The surface that the binder covered on this target, subunit IIB of a PTS sugar transporter, consisted of a partly hydrophobic stretch of helix and the loops beside it. Exposed leucine, isoleucine and phenylalanine side chains lay there among small residues and asparagines. The binder was a nanobody, which met this surface with its CDR loops and part of its framework. All structures and binding effects described here were computed, and none was measured.

Target sequence: MKILVVCGNGLGSSFIVEMNVKKALGELGIEADVSHTDLATSKTEPADYYIGSQDIITNLDDGNRKIIPLVNLLNQQELKDALQKHIVTEG

Starting nanobody: QVQLQESGGGLVQAGGSLRLSCAASGSTSIIEVMGWYRQAPGKQRELVAVIHDDLIRYADSVKGRFTISRDNAKNTVYLQMDSLRPEDTAVYYCNAERVNGPPAQYWGQGTQVTVSS

Predicted starting complex, target first:
């Protein structure tokens, strides 16, 4: 399973969000390869799930991608809830 | 509107230490991630270190020698640079990011670090 973090700035915050995603997956016991990229590259990079802020990630919602939109990319509990919902429950 | 002001740069001999500081002012409540970048002459700017709460990432070239820390009450980020090498010579830039909502980034004007052999 591959999870792609899509960030608007493309700077150091991308690493921070990726670390948060890895931490949340570990707490849920979910194994996945996690990487990050910018929006432009994400349109051609295949992944099982695409995580990002709602205003960024909806640009990838073409009916063929599984998106996980977040309000606060740095909120650990929101991230865990979203991963549980989209990967475990709706999977 | 966020303003970043770096301080602490200078000339130091190889093996020496410097501590950089960056104070944020203005609408600082929107700042979520802070970090340091550097740009050597003729090279692209590169990440040195980034911090948010207990999450920290370093560039491989500085890991073990540099330490980033942040005082949220003072809206200040620090970079302790030990065991400096001539390759660390660069302009060091403070950076702050808003990640949520409309993304935004803010940069200081830079502080020169020169490491002589």
């Amino acid at each position: 399973m591959k999870i792609l973090v899509v960030c608007g700035n493309g700077l150091g915050s991308s690493f921070i969000v990726e670390m948060n995603v890895k931490k949340a997956l570990g707490e849920l016991g979910i194994e996945a390869d996690v990487s990050h990229t910018d929006l432009a590259t994400s349109k051609t990079e295949p992944a099982d799930y695409y995580i990002g802020s709602q205003d960024i990630i909806t640009n990838l919602d073409d009916g063929n991608r599984k998106i996980i939109p977040l309000v606060n990319l740095l909120n650990q509990q929101e991230l865990k809830d979203a991963l549980q919902k989209h990967i475990v429950t709706e999977g | 509107q966020v303003q970043l002001q770096e301080s602490g740069g200078g000339l130091v001999q190889a093996g020496g230490s410097l501590r950089l500081s960056c104070a944020a002012s203005g609408s600082t409540s929107i700042i979520e991630v802070m970090g340091w970048y550097r740009q050597a002459p003729g090279k692209q700017r590169e990440l040195v270190a980034v911090i948010h709460d207990d999450l920290i990432r370093y560039a491989d070239s500085v890991k073990g020698r540099f330490t980033i820390s942040r005082d949220n009450a003072k809206n200040t980020v620090y970079l302790q640079m030990d065991s400096l090498r001539p390759e660390d010579t660069a302009v060091y830039y403070c950076n702050a990011e808003r990640v949520n909502g409309p993304p935004a980034q803010y940069w200081g004007q830079g502080t020169q670090v020169t490491v002589s052999s």

Residues are numbered sequentially along each chain, without an antibody numbering scheme. Every mutation was in the nanobody, and each variant was made from and compared with the template, the best design up to that point.

The first variant was V99I, in CDR3, where the valine rested against the target's loop residues L73 and L74. The result was a predicted gain, and V99I entered the template. Isoleucine kept both leucines and also reached the target's S13, although the binder's H52 lost contact with target I16. The extra methyl group probably filled space between the loop and the helix.

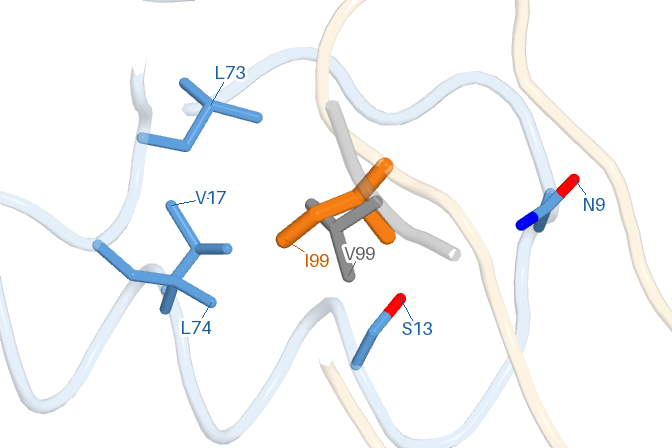
V99I is shown with target S13, L73 and L74, with the old side chain gray, the new one orange and target residues blue, as in all the close-ups. These views use one predicted model apiece and draw its polar contacts as dashes; only those that persist from model to model count as bonds in the text.

I56V+N100F changed CDR2 and CDR3 together. The binder's I56 only grazed target I16 and M19, whereas its N100 hydrogen-bonded to target N72 and the backbone of L73. A large predicted loss followed. V56 just brushed M19, and F100 lay against target V71 and N72 without the hydrogen bonds, which a phenyl ring cannot form. The binder's E97 and R98 also lost their bonds to target N9. Disruption of these polar contacts was the likely cause, though neither mutation was tried alone.

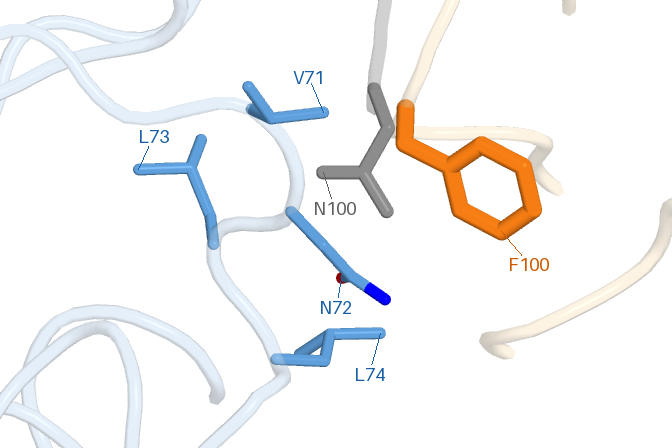
N100F is shown with target V71, N72, L73 and L74.

In I99V+P102G, both sites were in CDR3, where I99 touched target S13, L73 and L74 and P102 made faint contact with target D55. The pair gave a predicted loss. Valine no longer reached S13, and glycine had no consistent partner. Undoing V99I presumably explained at least part of the decline.

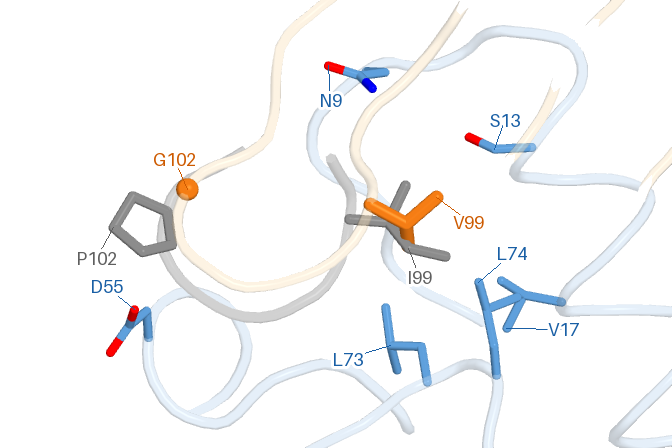
I99V+P102G is shown with target S13, D55, L73 and L74.

I56T+P102G replaced two binder residues at the edge of the interface, I56 beside target I16 and M19, and P102 beside target D55. This too registered as a predicted loss. T56 kept a light touch on M19, as G102 did on D55. Such small contact changes explained little, but exchanging rigid proline for flexible glycine may have loosened CDR3.

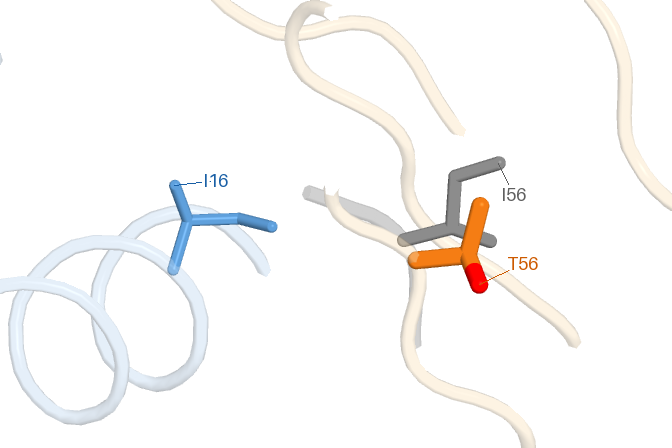
I56T is shown with target I16.

E32D+R57K preserved the charge at both sites. In CDR1, E32 leaned on target L74, and in CDR2, R57 lay against target F15. A predicted gain made this variant the new template, with both mutations carried forward. D32 and K57 kept the same partners, so the contacts neither explained the gain nor showed which mutation supplied it.

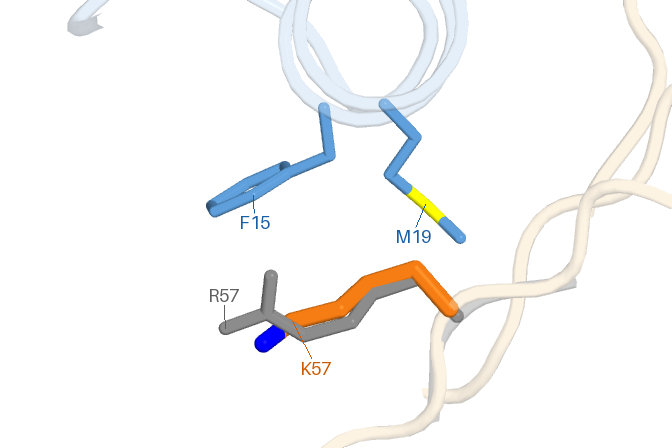
R57K is shown with target F15 and M19.

H52V+L55N altered CDR2, where H52 touched target L74 and L55 sat against I16 and N20 of the target helix. The computed outcome was a loss. V52 contacted both I16 and L74, and N55 stayed on I16 while forming a hydrogen bond to N20, but the binder's D32 came away from L74. An exposed hydrogen bond may have been poor compensation for leucine's hydrophobic surface, or valine may have fitted badly; the pair could not distinguish these possibilities.

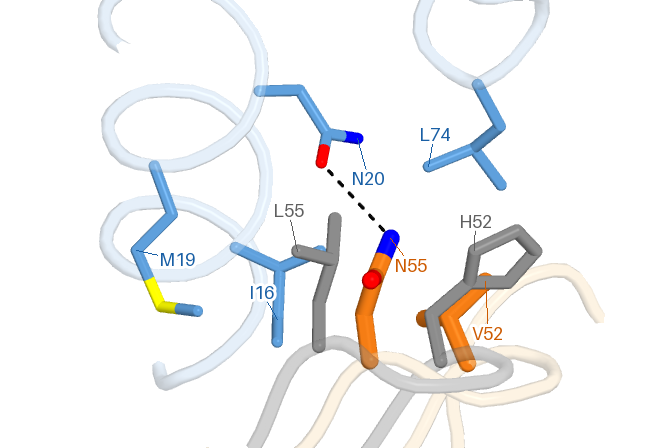
H52V+L55N is shown with target I16, M19, N20 and L74.

H52G removed the side chain that had been touching target L74. It produced a predicted gain and joined the template. Glycine itself hardly met target I16 or L74, but the neighbouring binder residue D53 now settled against L74, while D32 drew back. The added room, or glycine's backbone freedom, probably let CDR2 sit more comfortably on the target.

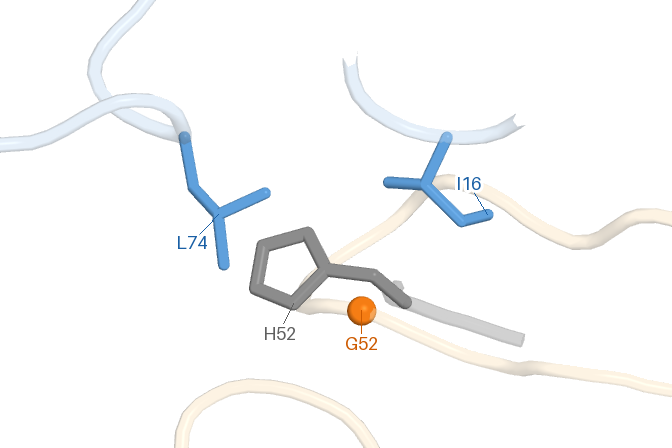
H52G is shown with target I16 and L74.

I99M put a longer, unbranched side chain in place of the isoleucine that touched target S13, L73 and L74. The prediction was a loss. Methionine kept those partners and extended to target V17, so added reach was not enough. Its flexible chain may have cost more to hold in place.

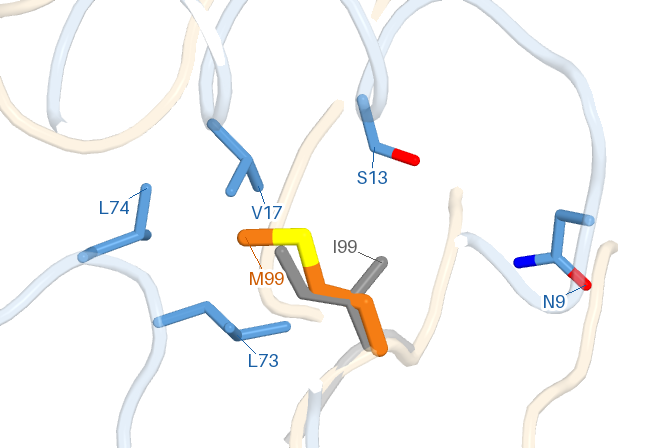
I99M is shown with target S13, V17, L73 and L74.

I99F offered an aromatic ring to the same site, where isoleucine bridged target S13 and the leucine pair. It also came out as a predicted loss. Phenylalanine made the same contacts as methionine, V17 included, and the binder's L55 picked up target M19. The site seemed to favor a compact, branched shape over greater bulk.

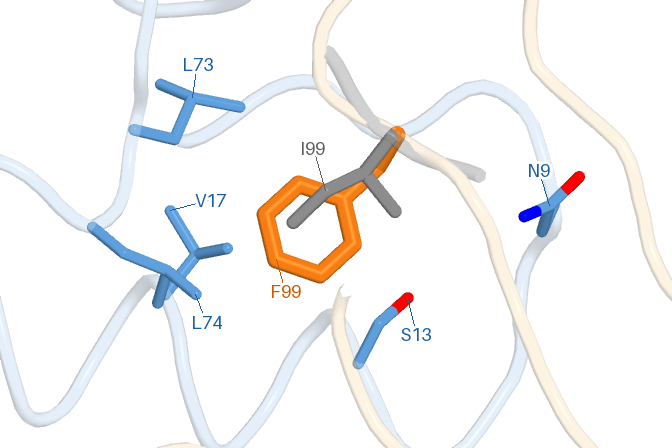
I99F is shown with target S13, V17, L73 and L74.

I56T+N100Q changed the binder's I56, at the fringe of target I16 and M19, and lengthened N100, the hydrogen-bond partner of target N72 and the L73 backbone. Together they brought a predicted loss. T56 remained marginal and Q100 kept the hydrogen bonds, but the binder's P102 left target D55. The longer amide may have displaced CDR3, although a cost from threonine could not be excluded.

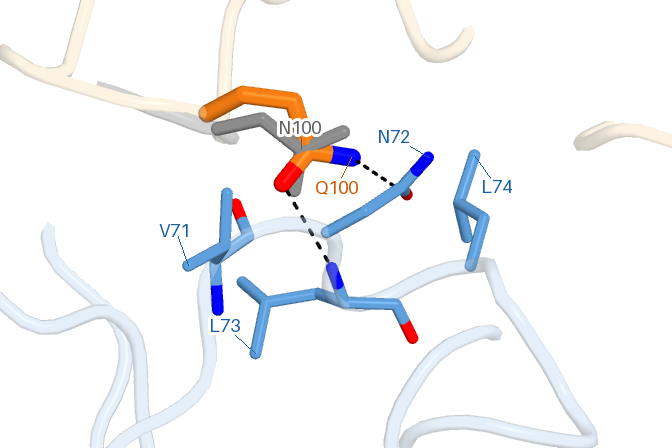
N100Q is shown with target V71, N72, L73 and L74.

P102G was next made alone, at a proline that in this template rested firmly against target D55. It led to a predicted loss, even though the glycine backbone formed a hydrogen bond to D55. Proline's ring probably served both as a contact surface and as a restraint on the loop. This mutation could therefore have contributed to the losses in both earlier pairs that contained it.

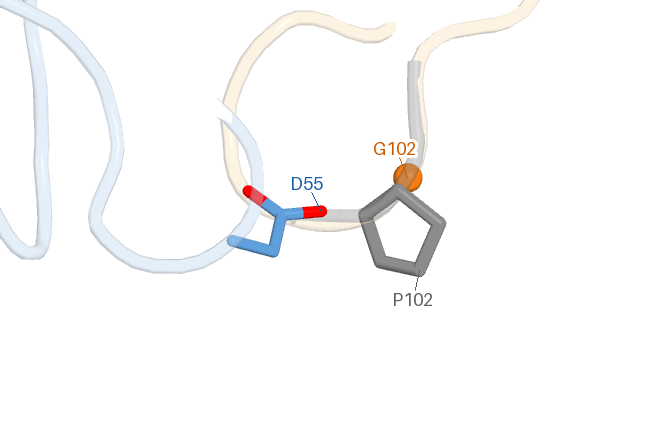
P102G is shown with target D55.

V33Y enlarged a CDR1 valine that sat against target S13. The predicted loss was large. Tyrosine spread across target S13, I16 and L74, while the binder's D53 and I99 both lost L74. New contacts elsewhere, including a backbone hydrogen bond from binder G101 to target D55, did not compensate. The ring appeared to crowd out residues that were already well placed.

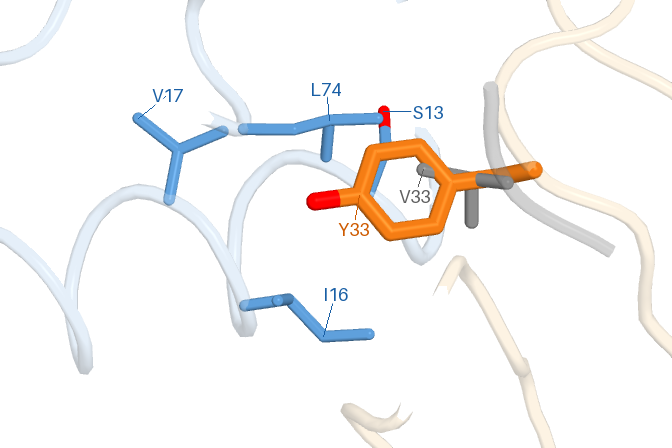
V33Y is shown with target S13, I16, V17 and L74.

N100Q+P102E combined mutations in CDR3, where N100 bonded to target N72 and the L73 backbone and P102 lay against target D55. The template stayed as it was after a predicted loss. Q100 again preserved the hydrogen bonds, and E102 bonded to D55 through its backbone. Losing proline's rigidity, bringing a negative charge near an aspartate and lengthening the amide were all plausible causes that this variant could not separate.

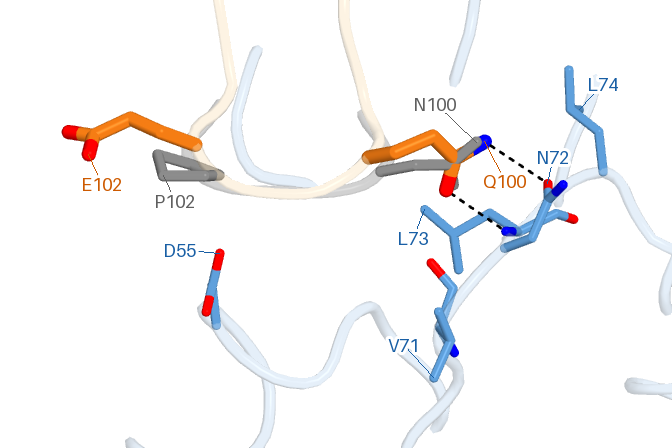
N100Q+P102E is shown with target D55, N72 and L73.

E97Y replaced a CDR3 glutamate that touched target L11 and hydrogen-bonded to N9 and to both the side chain and backbone of S13. The variant suffered a large predicted loss. Tyrosine lay against N9 and S13 and bonded to the target's G8 backbone, but the original bonds were gone. So were the backbone bonds from binder R98 and A104 to N9, although binder Q105 gained a bond there. A carboxylate suits the exposed backbone NH groups at the start of a helix, and this one probably anchored the surrounding network.

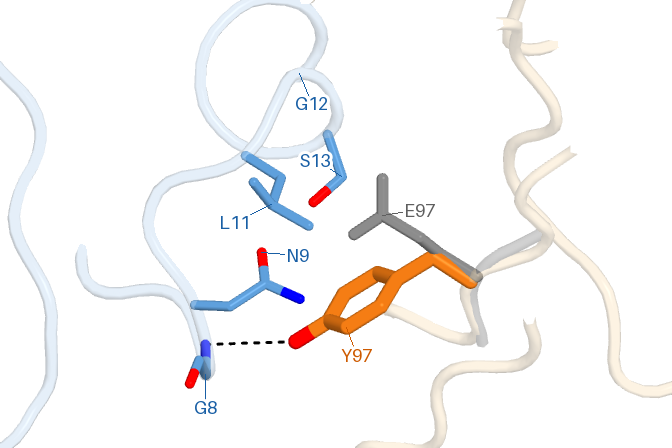
E97Y is shown with target G8, N9, L11, G12 and S13.

G52L restored a side chain where glycine only skimmed target I16 and L74. This caused a large predicted loss. Leucine contacted both residues, and the binder's D32 regained L74, but its D53, I99 and P102 lost target L74, S13 and D55, respectively. Given that glycine had also outperformed histidine, bulk here probably kept the loops from seating well, even when its chemistry matched the hydrophobic surface.

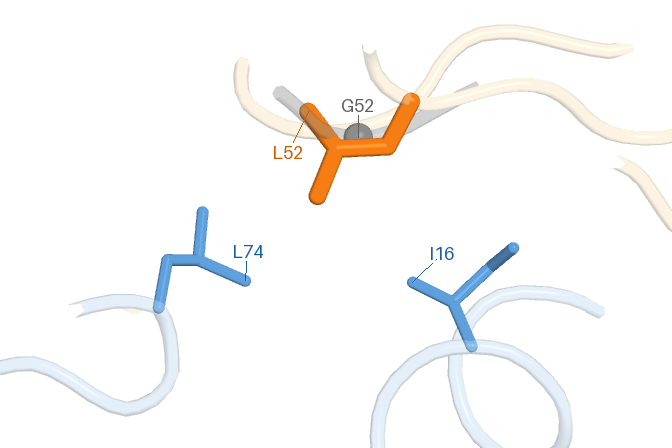
G52L is shown with target I16 and L74.

I99T introduced a smaller, polar residue where isoleucine met target S13, L73 and L74. The predictions showed a large loss. Threonine made only glancing contact with target S13, S53 and L73, and the binder's framework residue L47 lost target G12. Branching alone was evidently insufficient, and a hydroxyl probably suited this hydrophobic site poorly.

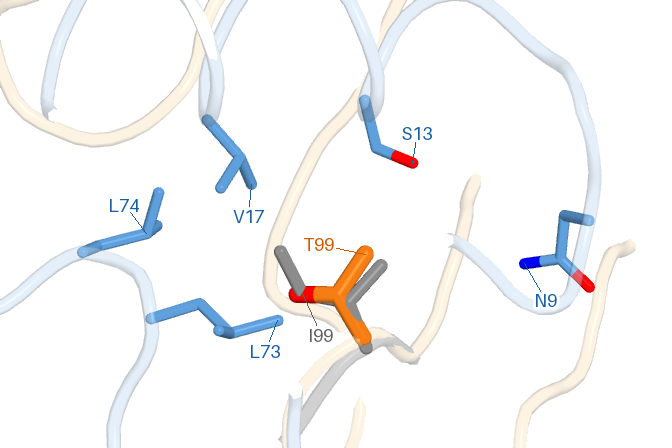
I99T is shown with target S13, L73 and L74.

D32S removed the charge from a CDR1 residue that by now only brushed target L74. Predicted binding was essentially unchanged, and the template kept D32. Serine touched L74 just as lightly, while the binder's L55 gained target M19 and its I99 lost S13. The charge at this peripheral position appeared to matter little.

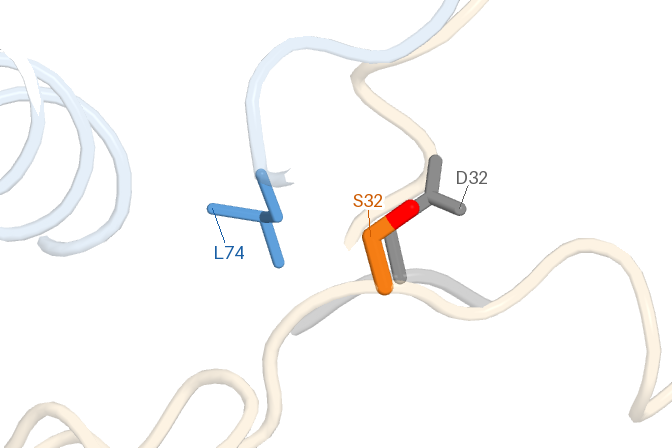
D32S is shown with target L74.

I99A cut the side chain that spanned target S13, L73 and L74 down to a methyl group. The outcome was a predicted loss, though a smaller one than with threonine. Alanine scarcely reached target S13, S53 and L73. The binder's L47 lost target G12, while its E97 gained a bond to that residue's backbone. An underfilled site was apparently less costly than one holding a polar group.

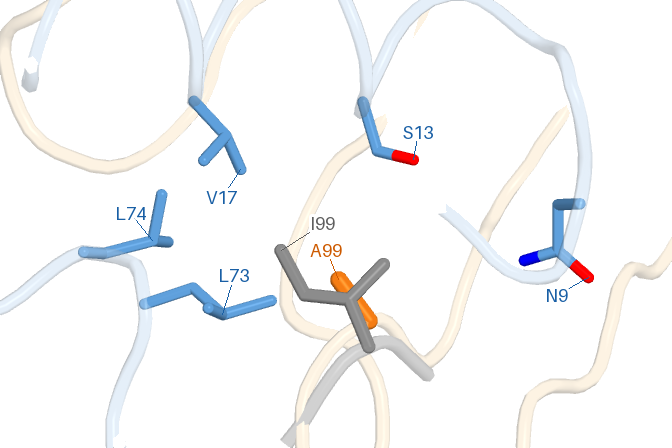
I99A is shown with target S13, L73 and L74.

The best design overall was thus the template carrying E32D+H52G+R57K+V99I. It showed a large predicted gain over the starting nanobody, and its interface was modelled with confidence.

Final nanobody: QVQLQESGGGLVQAGGSLRLSCAASGSTSIIDVMGWYRQAPGKQRELVAVIGDDLIKYADSVKGRFTISRDNAKNTVYLQMDSLRPEDTAVYYCNAERINGPPAQYWGQGTQVTVSS

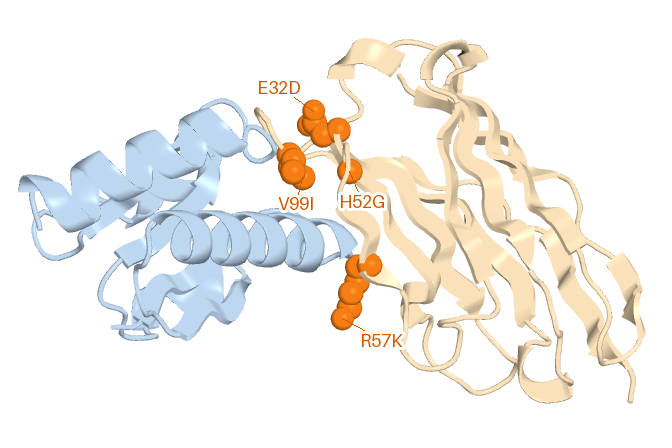
The whole final complex is shown with the target pale blue, the binder pale orange and the side chains that differ from the start as orange spheres.

The predictions favored a binder that met this target with precisely placed polar groups and closely fitted hydrophobic side chains. In CDR3, that meant glutamate at 97 for target N9 and S13, and isoleucine at 99 for target S13, L73 and L74. Proline was preferred at 102, beside target D55. Asparagine at 100 bonded to target N72 and the L73 backbone, although its replacements were only tried in pairs. Near target I16 and L74, the binder did best with a small valine at 33 and glycine at 52, while position 32 tolerated serine as well as aspartate.

Binder L55 and K57 covered the helix at target I16, N20 and F15. Binder Y37, L47, V50, Q105 and W107 covered target L11, G12, F15 and I16, but were never varied, so their preferences remained unknown. The predictions argued against bulk at binder positions 33 and 52, an aromatic ring in place of E97, a flexible residue at 102, and a smaller, bulkier, more flexible or polar residue at 99. Added contacts did not help when they displaced neighbours that already fitted.